# A helical minibinder against a cupredoxin domain

The target is a cupredoxin domain-containing protein from Thalassomonas: MKTITALASLGLLLLSGLASAKQVEVSIYKKKFTPQQVVIAPGDTVIWRNKEKRQYHNVWFKQFSKEEPDIFFPGETFEQRFDKEGTYPYECGPHPKMTGTVIVKAG

The starting binder has 84 residues: NPMIEYLEKLKQLIMNNPAFRKEYIEEAKELIDMIKEVIKSIETDPDNSPETKERHKKFAMKILEKLKELVKEAEKEAEKDAQQ

Predicted starting complex, target first:
């Protein structure tokens, strides 16, 4: 009689749900986007958080819309998912010297 | 709109949670003060055209009015709590 110890092989974890999306935060403070440039993968989301006390901002991708978006208030966030590789420059409409870039590329 | 959605959730929290109603009302009043300061910042911004200022001010005023209405309703509910 041979004794067979069943090895419970932990199978390859299929992490499709864990690999599907990441969230990256950009802080808005003192009329600056920090970091000014972010690099993400297709399917990731960028979250902009307005950390000012009384300053209004938006995030305007002119390649997405010719109309300036609504502002968001101190404490609010704006989110944008990016599905397509590319370089996406943006600015704050009220403060056009406030600029940033989202770079989307496969890892 | 994310701010409008937040105000709807804040209203639900106030109406459904008598124990925390006073705290949520105070939070809403602080938001009123903050939005008033933002409107002032829009009005005094030297870098924007009158048309751009009016557009953003109109949006901020809409949010302010919704928030004032929420506080008025919430204070009415708080008065009912005190009468028990």
């Amino acid at each position: 009689m041979k004794t067979i110890t069943a090895l419970a092989s932990l199978g390859l974890l299929l992490l499709s749900g864990l690999a599907s999306a990441k969230q990256v935060e950009v802080s808005i403070y003192k009329k600056k986007f920090t970091p000014q440039q972010v690099v993400i993968a297709p399917g990731d989301t960028v979250i902009w958080r307005n950390k000012e006390k009384r300053q209004y901002h938006n995030v305007w991708f002119k390649q997405f819309s010719k109309e300036e978006p609504d502002i968001f208030f101190p404490g609010e966030t704006f989110e944008q998912r990016f599905d397509k590789e590319g370089t996406y420059p943006y600015e704050c409409g009220p403060h056009p010297k406030m600029t940033g870039t989202v770079i989307v590329k496969a890892g | 709109n994310p701010m409008i959605e937040y105000l709807e959730k804040l209203k639900q929290l106030i109406m459904n949670n008598p124990a925390f109603r006073k705290e949520y009302i105070e939070e809403a009043k602080e938001l009123i003060d903050m939005i008033k300061e933002v409107i002032k910042s829009i009005e005094t911004d030297p870098d924007n055209s009158p048309e751009t200022k009016e557009r953003h001010k109109k949006f901020a005023m809409k949010i302010l009015e919704k928030l004032k209405e929420l506080v008025k309703e919430a204070e009415k509910e708080a008065e009912k709590d005190a009468q028990q």

The site consists mostly of target loops. Target F73 and P74 form a nonpolar patch, met by the binder's three helices. Target R54 faces helix 2, target Y56 and P94 face the loop after it, and target E68, D70 and I71 face helix 3.

All structures and outcomes here are model predictions, not experimental measurements. Mutations are always in the binder, and each variant is built on and compared with the reference, the best design so far.

## The F73 patch and its surroundings

The first variant combines P2H and M34Q. P2 in helix 1 grazes target E76, while M34 in helix 2 rests on target F73 and P74. Predicted binding is diminished. H2 gains a hydrogen bond to the backbone of target T77, but Q34 only brushes target K53 and P74. Losing methionine's nonpolar cover of the patch probably outweighs the new bond.

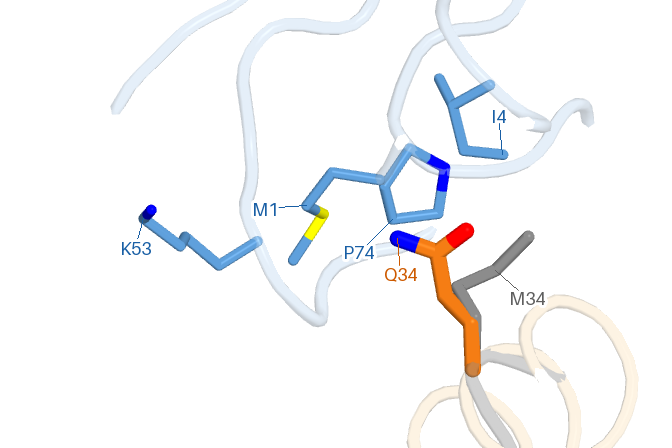
M34Q near target K53 and P74, with the old binder overlaid on the new pose, the old side chain gray, the new one orange and target residues blue. Dashes in these pictures mark polar contacts in a single prediction; the description keeps to bonds found in a majority of the models.

Next come E37Q and A60M. E37 in helix 2 forms a salt bridge with target R54, and A60 in helix 3 sits against target F73. In the predictions, the pair appears to compromise binding severely, and no reliable pose emerges. Methionine may be too large for alanine's space, although the lost charge could also matter.

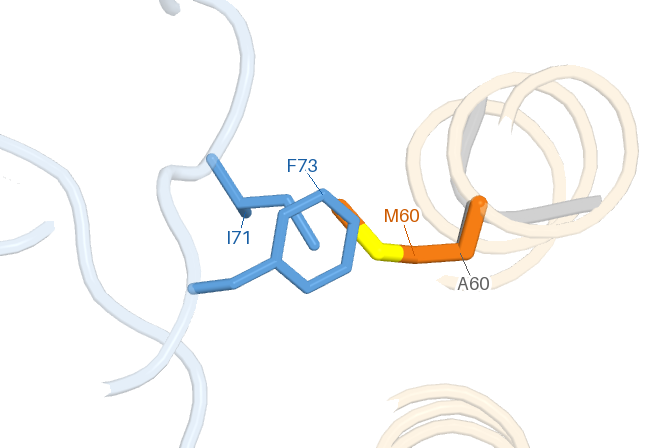
A60M beside target I71 and F73, with the variant overlaid on the earlier pose.

R55V and F59S both shorten side chains on helix 3. R55 hydrogen-bonds to the backbone of target E68, and F59 lies across target D70, I71 and F73. Expected affinity after these mutations is greatly reduced. The binder cannot be placed with confidence, plausibly because serine cannot replace a broad ring and valine's side chain offers no hydrogen bond.

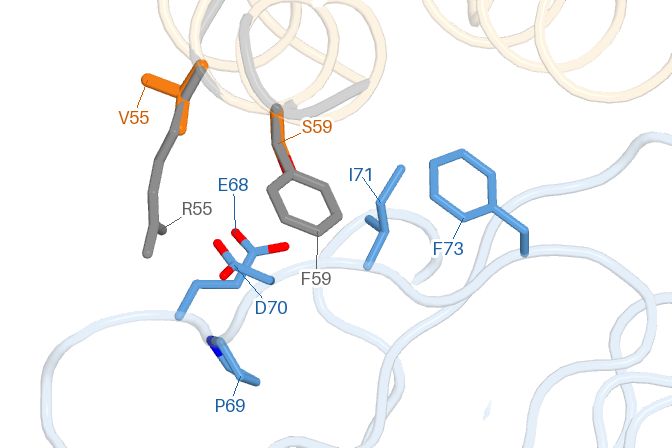
F59S and R55V near target E68, D70, I71 and F73, overlaid on the earlier pose.

P2A and A60Y alter a faint contact with target E76 and a close one with target F73. Put simply, this binder is predicted to stick far less tightly, and its pose is uncertain. Since P2 contributes little contact, crowding by the tyrosine at 60 is the likelier cause.

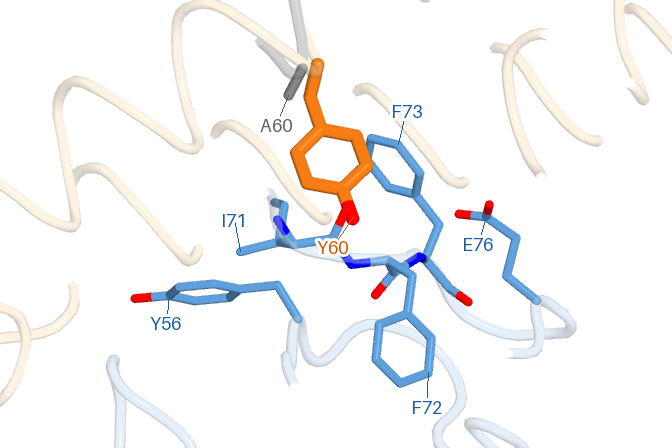
A60Y near target I71, F72 and F73, overlaid on the earlier pose.

## Between target Y56 and E68

Here the loop mutations D45N and N48Y are examined. Both original residues hydrogen-bond to target Y56, and N48 also leans on target P94. Modelled binding is sharply diminished, with no dependable structure to inspect. Removing a charge and adding a bulky ring may disturb the loop's fit around the target tyrosine.

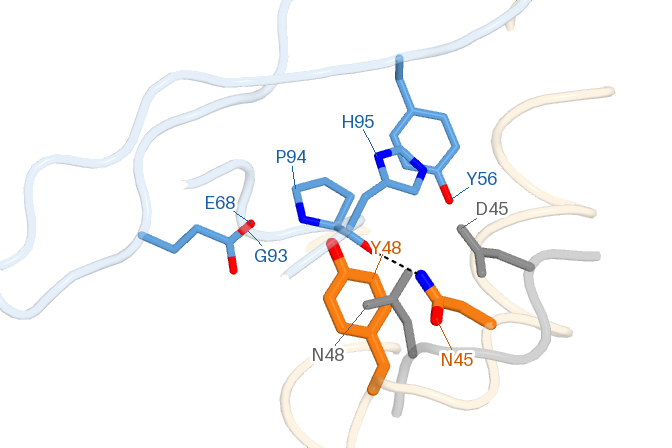
N48Y and D45N near target Y56, P94 and H95.

H56Y and F59Y put two tyrosines on helix 3. H56 hydrogen-bonds to target E68 and touches target I71, while F59 covers target D70, I71 and F73. By the predictions, the pair appears to boost binding, and it becomes the reference.

Binder Y56 keeps histidine's contacts and also reaches target P94 and the target's own Y56. Y59 keeps phenylalanine's partners, and binder R55 loses its backbone hydrogen bond to target E68. The larger ring at 56 probably fills more of the interface, though neither mutation is tested alone.

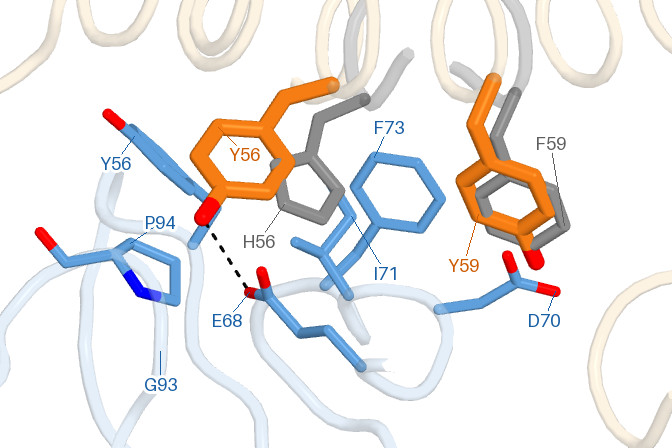
H56Y and F59Y among target Y56, E68, D70, I71, F73 and P94.

R55K and E65R also lie on helix 3. R55 now forms a salt bridge with target E68, whereas E65 has no lasting target contact. Computed affinity is essentially unchanged, and the reference stays. K55 keeps the salt bridge and R65 finds no steady partner, suggesting that either positive side chain serves at 55.

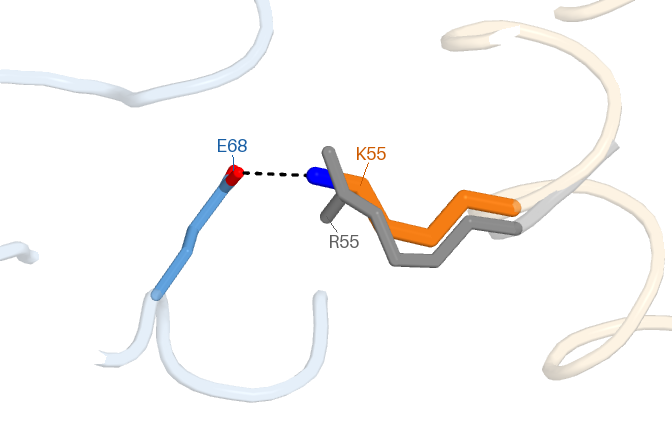
R55K beside target E68.

V38W and N48Y introduce two large rings. V38 in helix 2 nestles among target R54, Y56, F73 and P74, and N48 hydrogen-bonds to target Y56 and the backbone of target P94. This binder is expected to stick much less tightly. No trustworthy pose results. Tryptophan may overfill valine's niche, but N48Y also occurs in an earlier unfavorable pair.

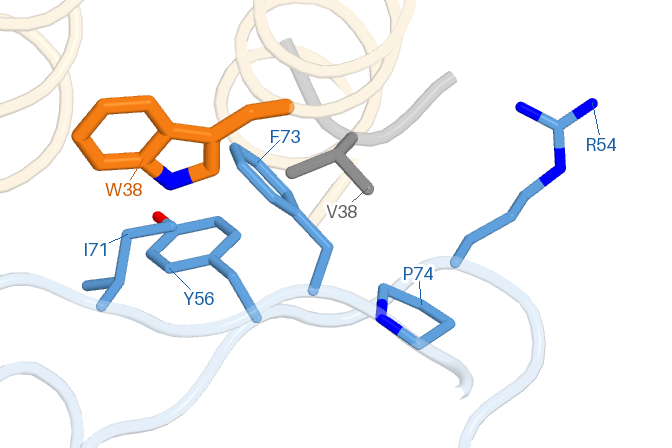
V38W among target R54, Y56, F73 and P74.

## The helical face over target I71 and F73

Here I35F and Y59N are examined. I35 in helix 2 touches target F73, and Y59 spans target D70, I71 and F73. Predicted binding is greatly diminished, and the arrangement of the complex is unclear. A ring added at 35 apparently cannot replace the one removed at 59, and may itself crowd the patch.

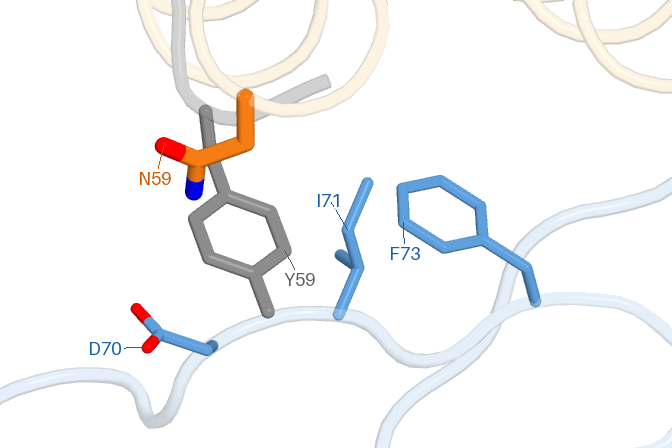
Y59N beside target D70, I71 and F73.

A60L and I63R change two helix 3 residues that press against target F73. In the model they appear to compromise binding badly, leaving no credible pose. Every enlargement tried at 60 accompanies a large loss, which suggests a tight space, though a charge at 63 could also be costly beside the target ring.

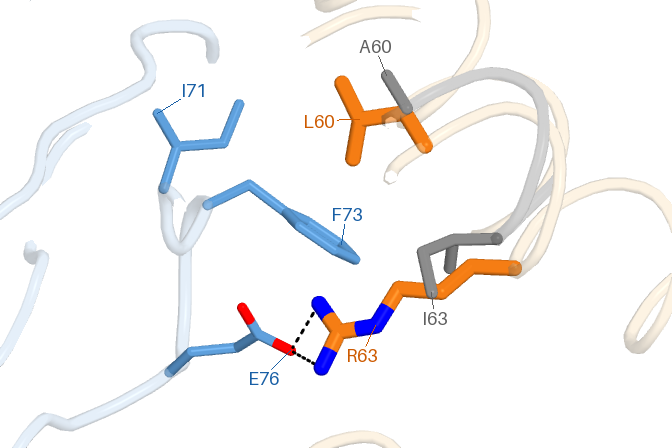
A60L and I63R near target I71, F73 and E76.

E37N comes with I63M. In this reference E37 lies against target R54 without a salt bridge, and I63 touches target F73. Predicted affinity is about the same, so neither is kept. Both replacements retain those contacts, although binder N1 loses a hydrogen bond to target D70. Methionine seems an adequate nonpolar substitute, and the charge at 37 looks dispensable.

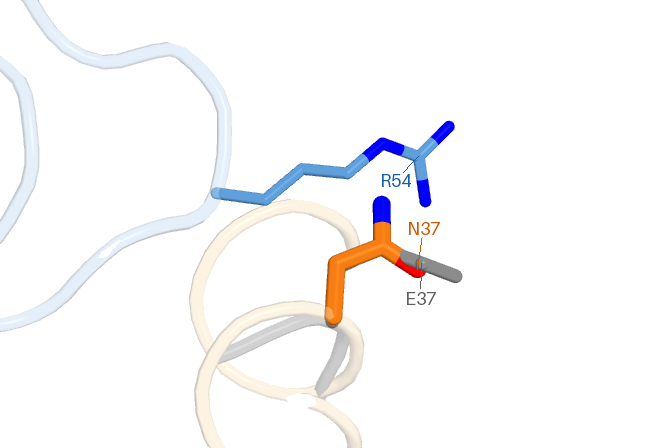
E37N beside target R54.

R55H and Y56R replace both partners of target E68: R55 supplies a salt bridge, and binder Y56 supplies a hydrogen bond while touching target Y56, I71 and P94. In short, the modelled binder holds far less tightly. Its placement is unresolved, but moving the arginine along by one position probably cannot compensate for the lost tyrosine packing.

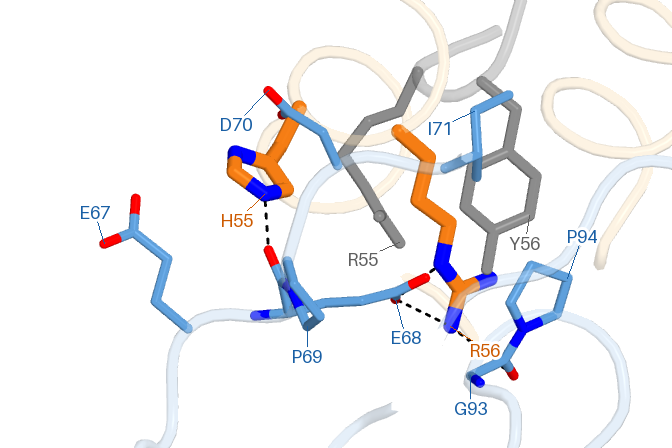
Y56R and R55H near target E68, I71 and P94.

Consider M3L with D47N. M3 in helix 1 rests on target F73 and E76, and loop residue D47 skims target K31. Computed binding is strongly diminished. L3 keeps both partners and adds a hydrogen bond from its backbone to target E76, while N47 has no steady contact. Elsewhere, binder N1 and Y59 lose contacts with target D70, and binder N48 loses its bond to target P94. These scattered losses suggest a shifted fit, without revealing which mutation causes it.

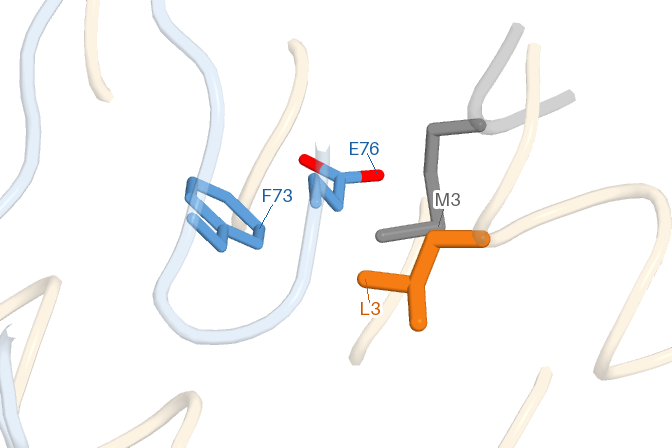
M3L beside target F73 and E76.

## The binder loop and its flanking helices

N48L and Y56Q change residues that both contact target Y56 and P94, with binder Y56 also reaching target E68 and I71. The pair appears to weaken predicted binding greatly, and no convincing pose is found. Glutamine can form hydrogen bonds but, like arginine, lacks the ring that seems useful at 56. The leucine may contribute too.

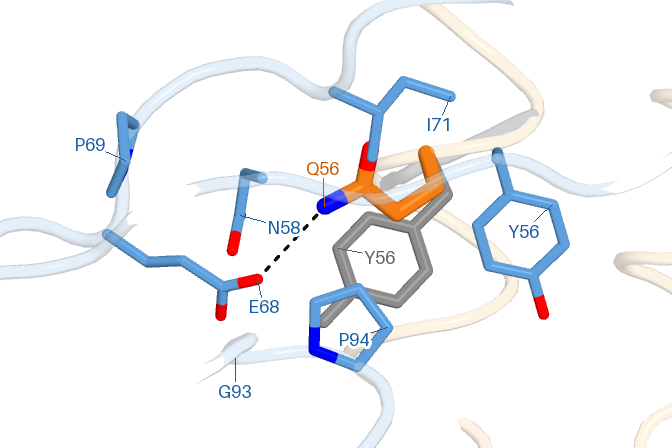
Y56Q near target Y56, E68, I71 and P94.

V38I enlarges the valine among target R54, Y56, F73 and P74, while Y59R replaces the ring over target D70, I71 and F73. Expected affinity is much reduced.

R59 still touches target F73, hydrogen-bonds to the backbone of target I71 and forms a salt bridge with target E76, to which binder M3 gains a backbone hydrogen bond. However, I38 loses target R54, as does the hydrogen bond from binder S41. Binder M34 leaves target F73, and binder positions 1 and 59 lose contacts with target D70. New polar bonds apparently do not repay a disturbed fit.

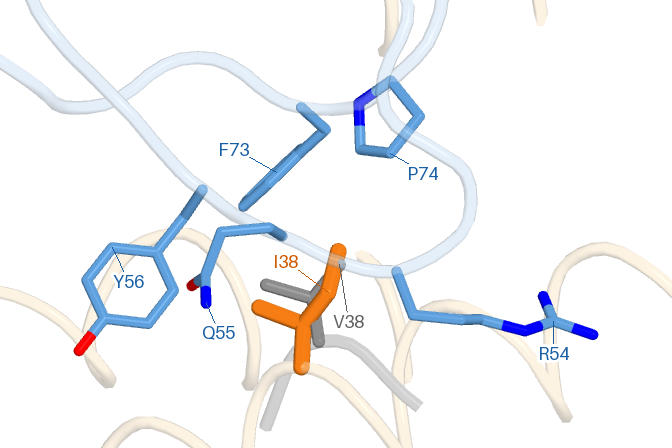
V38I among target R54, Y56, F73 and P74.

S41V and N48P remove two polar side chains. S41 in helix 2 hydrogen-bonds to the backbone of target R54 and touches target Y56. N48 bonds to target Y56 and the backbone of target P94. Put simply, this binder is predicted to stick more tightly, and both mutations join the reference.

V41 packs against target R54 and Y56, and P48 against target P94. Nonpolar contact may be worth more here than hydrogen bonds that compete with water, and proline may stiffen the loop. The two contributions cannot be separated.

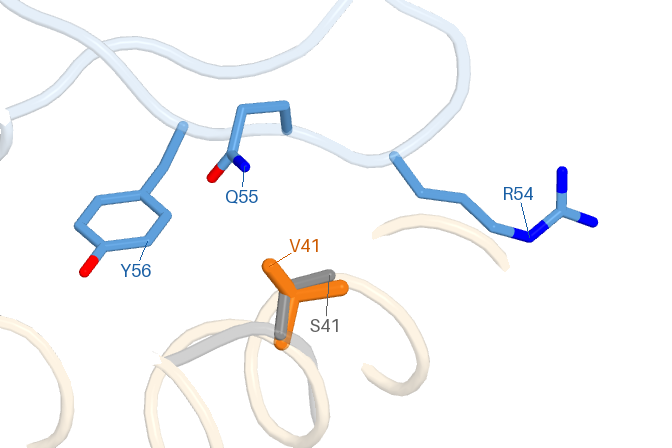
S41V beside target R54, Q55 and Y56.

Here T52A and E65K, both on helix 3, are examined. T52 only grazes target E68, and E65 has no persistent target contact. Predicted binding is enhanced, and this variant becomes the reference. Neither new residue touches the target steadily, so the contacts do not explain the gain. Alanine's preference for helices is one possibility.

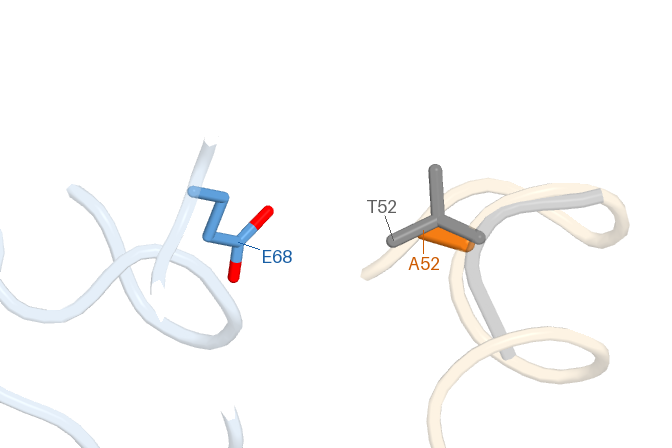
T52A near target E68.

P48R and R55M replace the proline against target P94 and the arginine paired with target E68. By the predictions, they appear to compromise binding. R48 still touches target P94 and hydrogen-bonds to its backbone, but M55 hardly reaches target E68. Binder D45 loses its packing with target Y56 and its bond to target H95, and binder D47 loses a salt bridge to target K31. Both the missing charge at 55 and a rearranged loop are plausible causes.

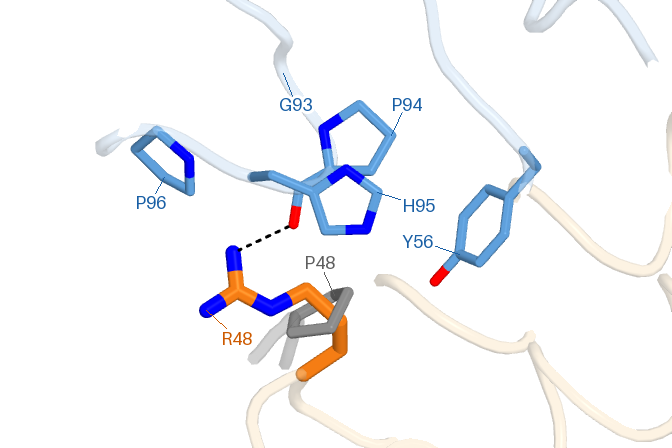
P48R near target Y56, P94 and H95, with the old binder overlaid on the new pose.

## The whole interface

The best design carries S41V, N48P, T52A, H56Y, F59Y and E65K. It is predicted to bind far better than the start, with a confidently modelled interface.

Its sequence is: NPMIEYLEKLKQLIMNNPAFRKEYIEEAKELIDMIKEVIKVIETDPDPSPEAKERYKKYAMKILKKLKELVKEAEKEAEKDAQQ

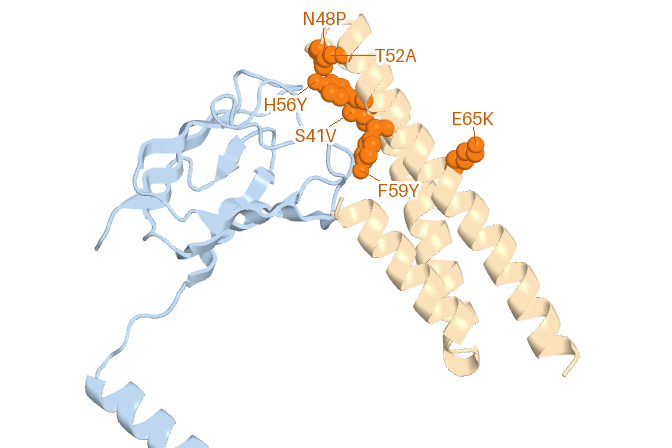
The final complex, with the target pale blue, the binder pale orange and side chains that differ from the start as orange spheres.

The predictions favor a close nonpolar enclosure of target F73, built from binder M3, M34, I35, V38, Y59, A60 and isoleucine or methionine at 63. They favor aromatic rings at binder positions 56 and 59, with tyrosine at 56 linking target E68 to target Y56 and P94. Valine at 41 together with proline at 48 extends the packing. At the rim, a positive residue at 55 pairs with target E68, binder D45 hydrogen-bonds to target Y56 and H95, and binder D47 pairs with target K31.

The predictions disfavor added bulk at 38 or 60, loss of either ring, and polar or charged replacements around target F73, even when these bring new hydrogen bonds. Because all mutations come in pairs, each preference for a single position remains an inference.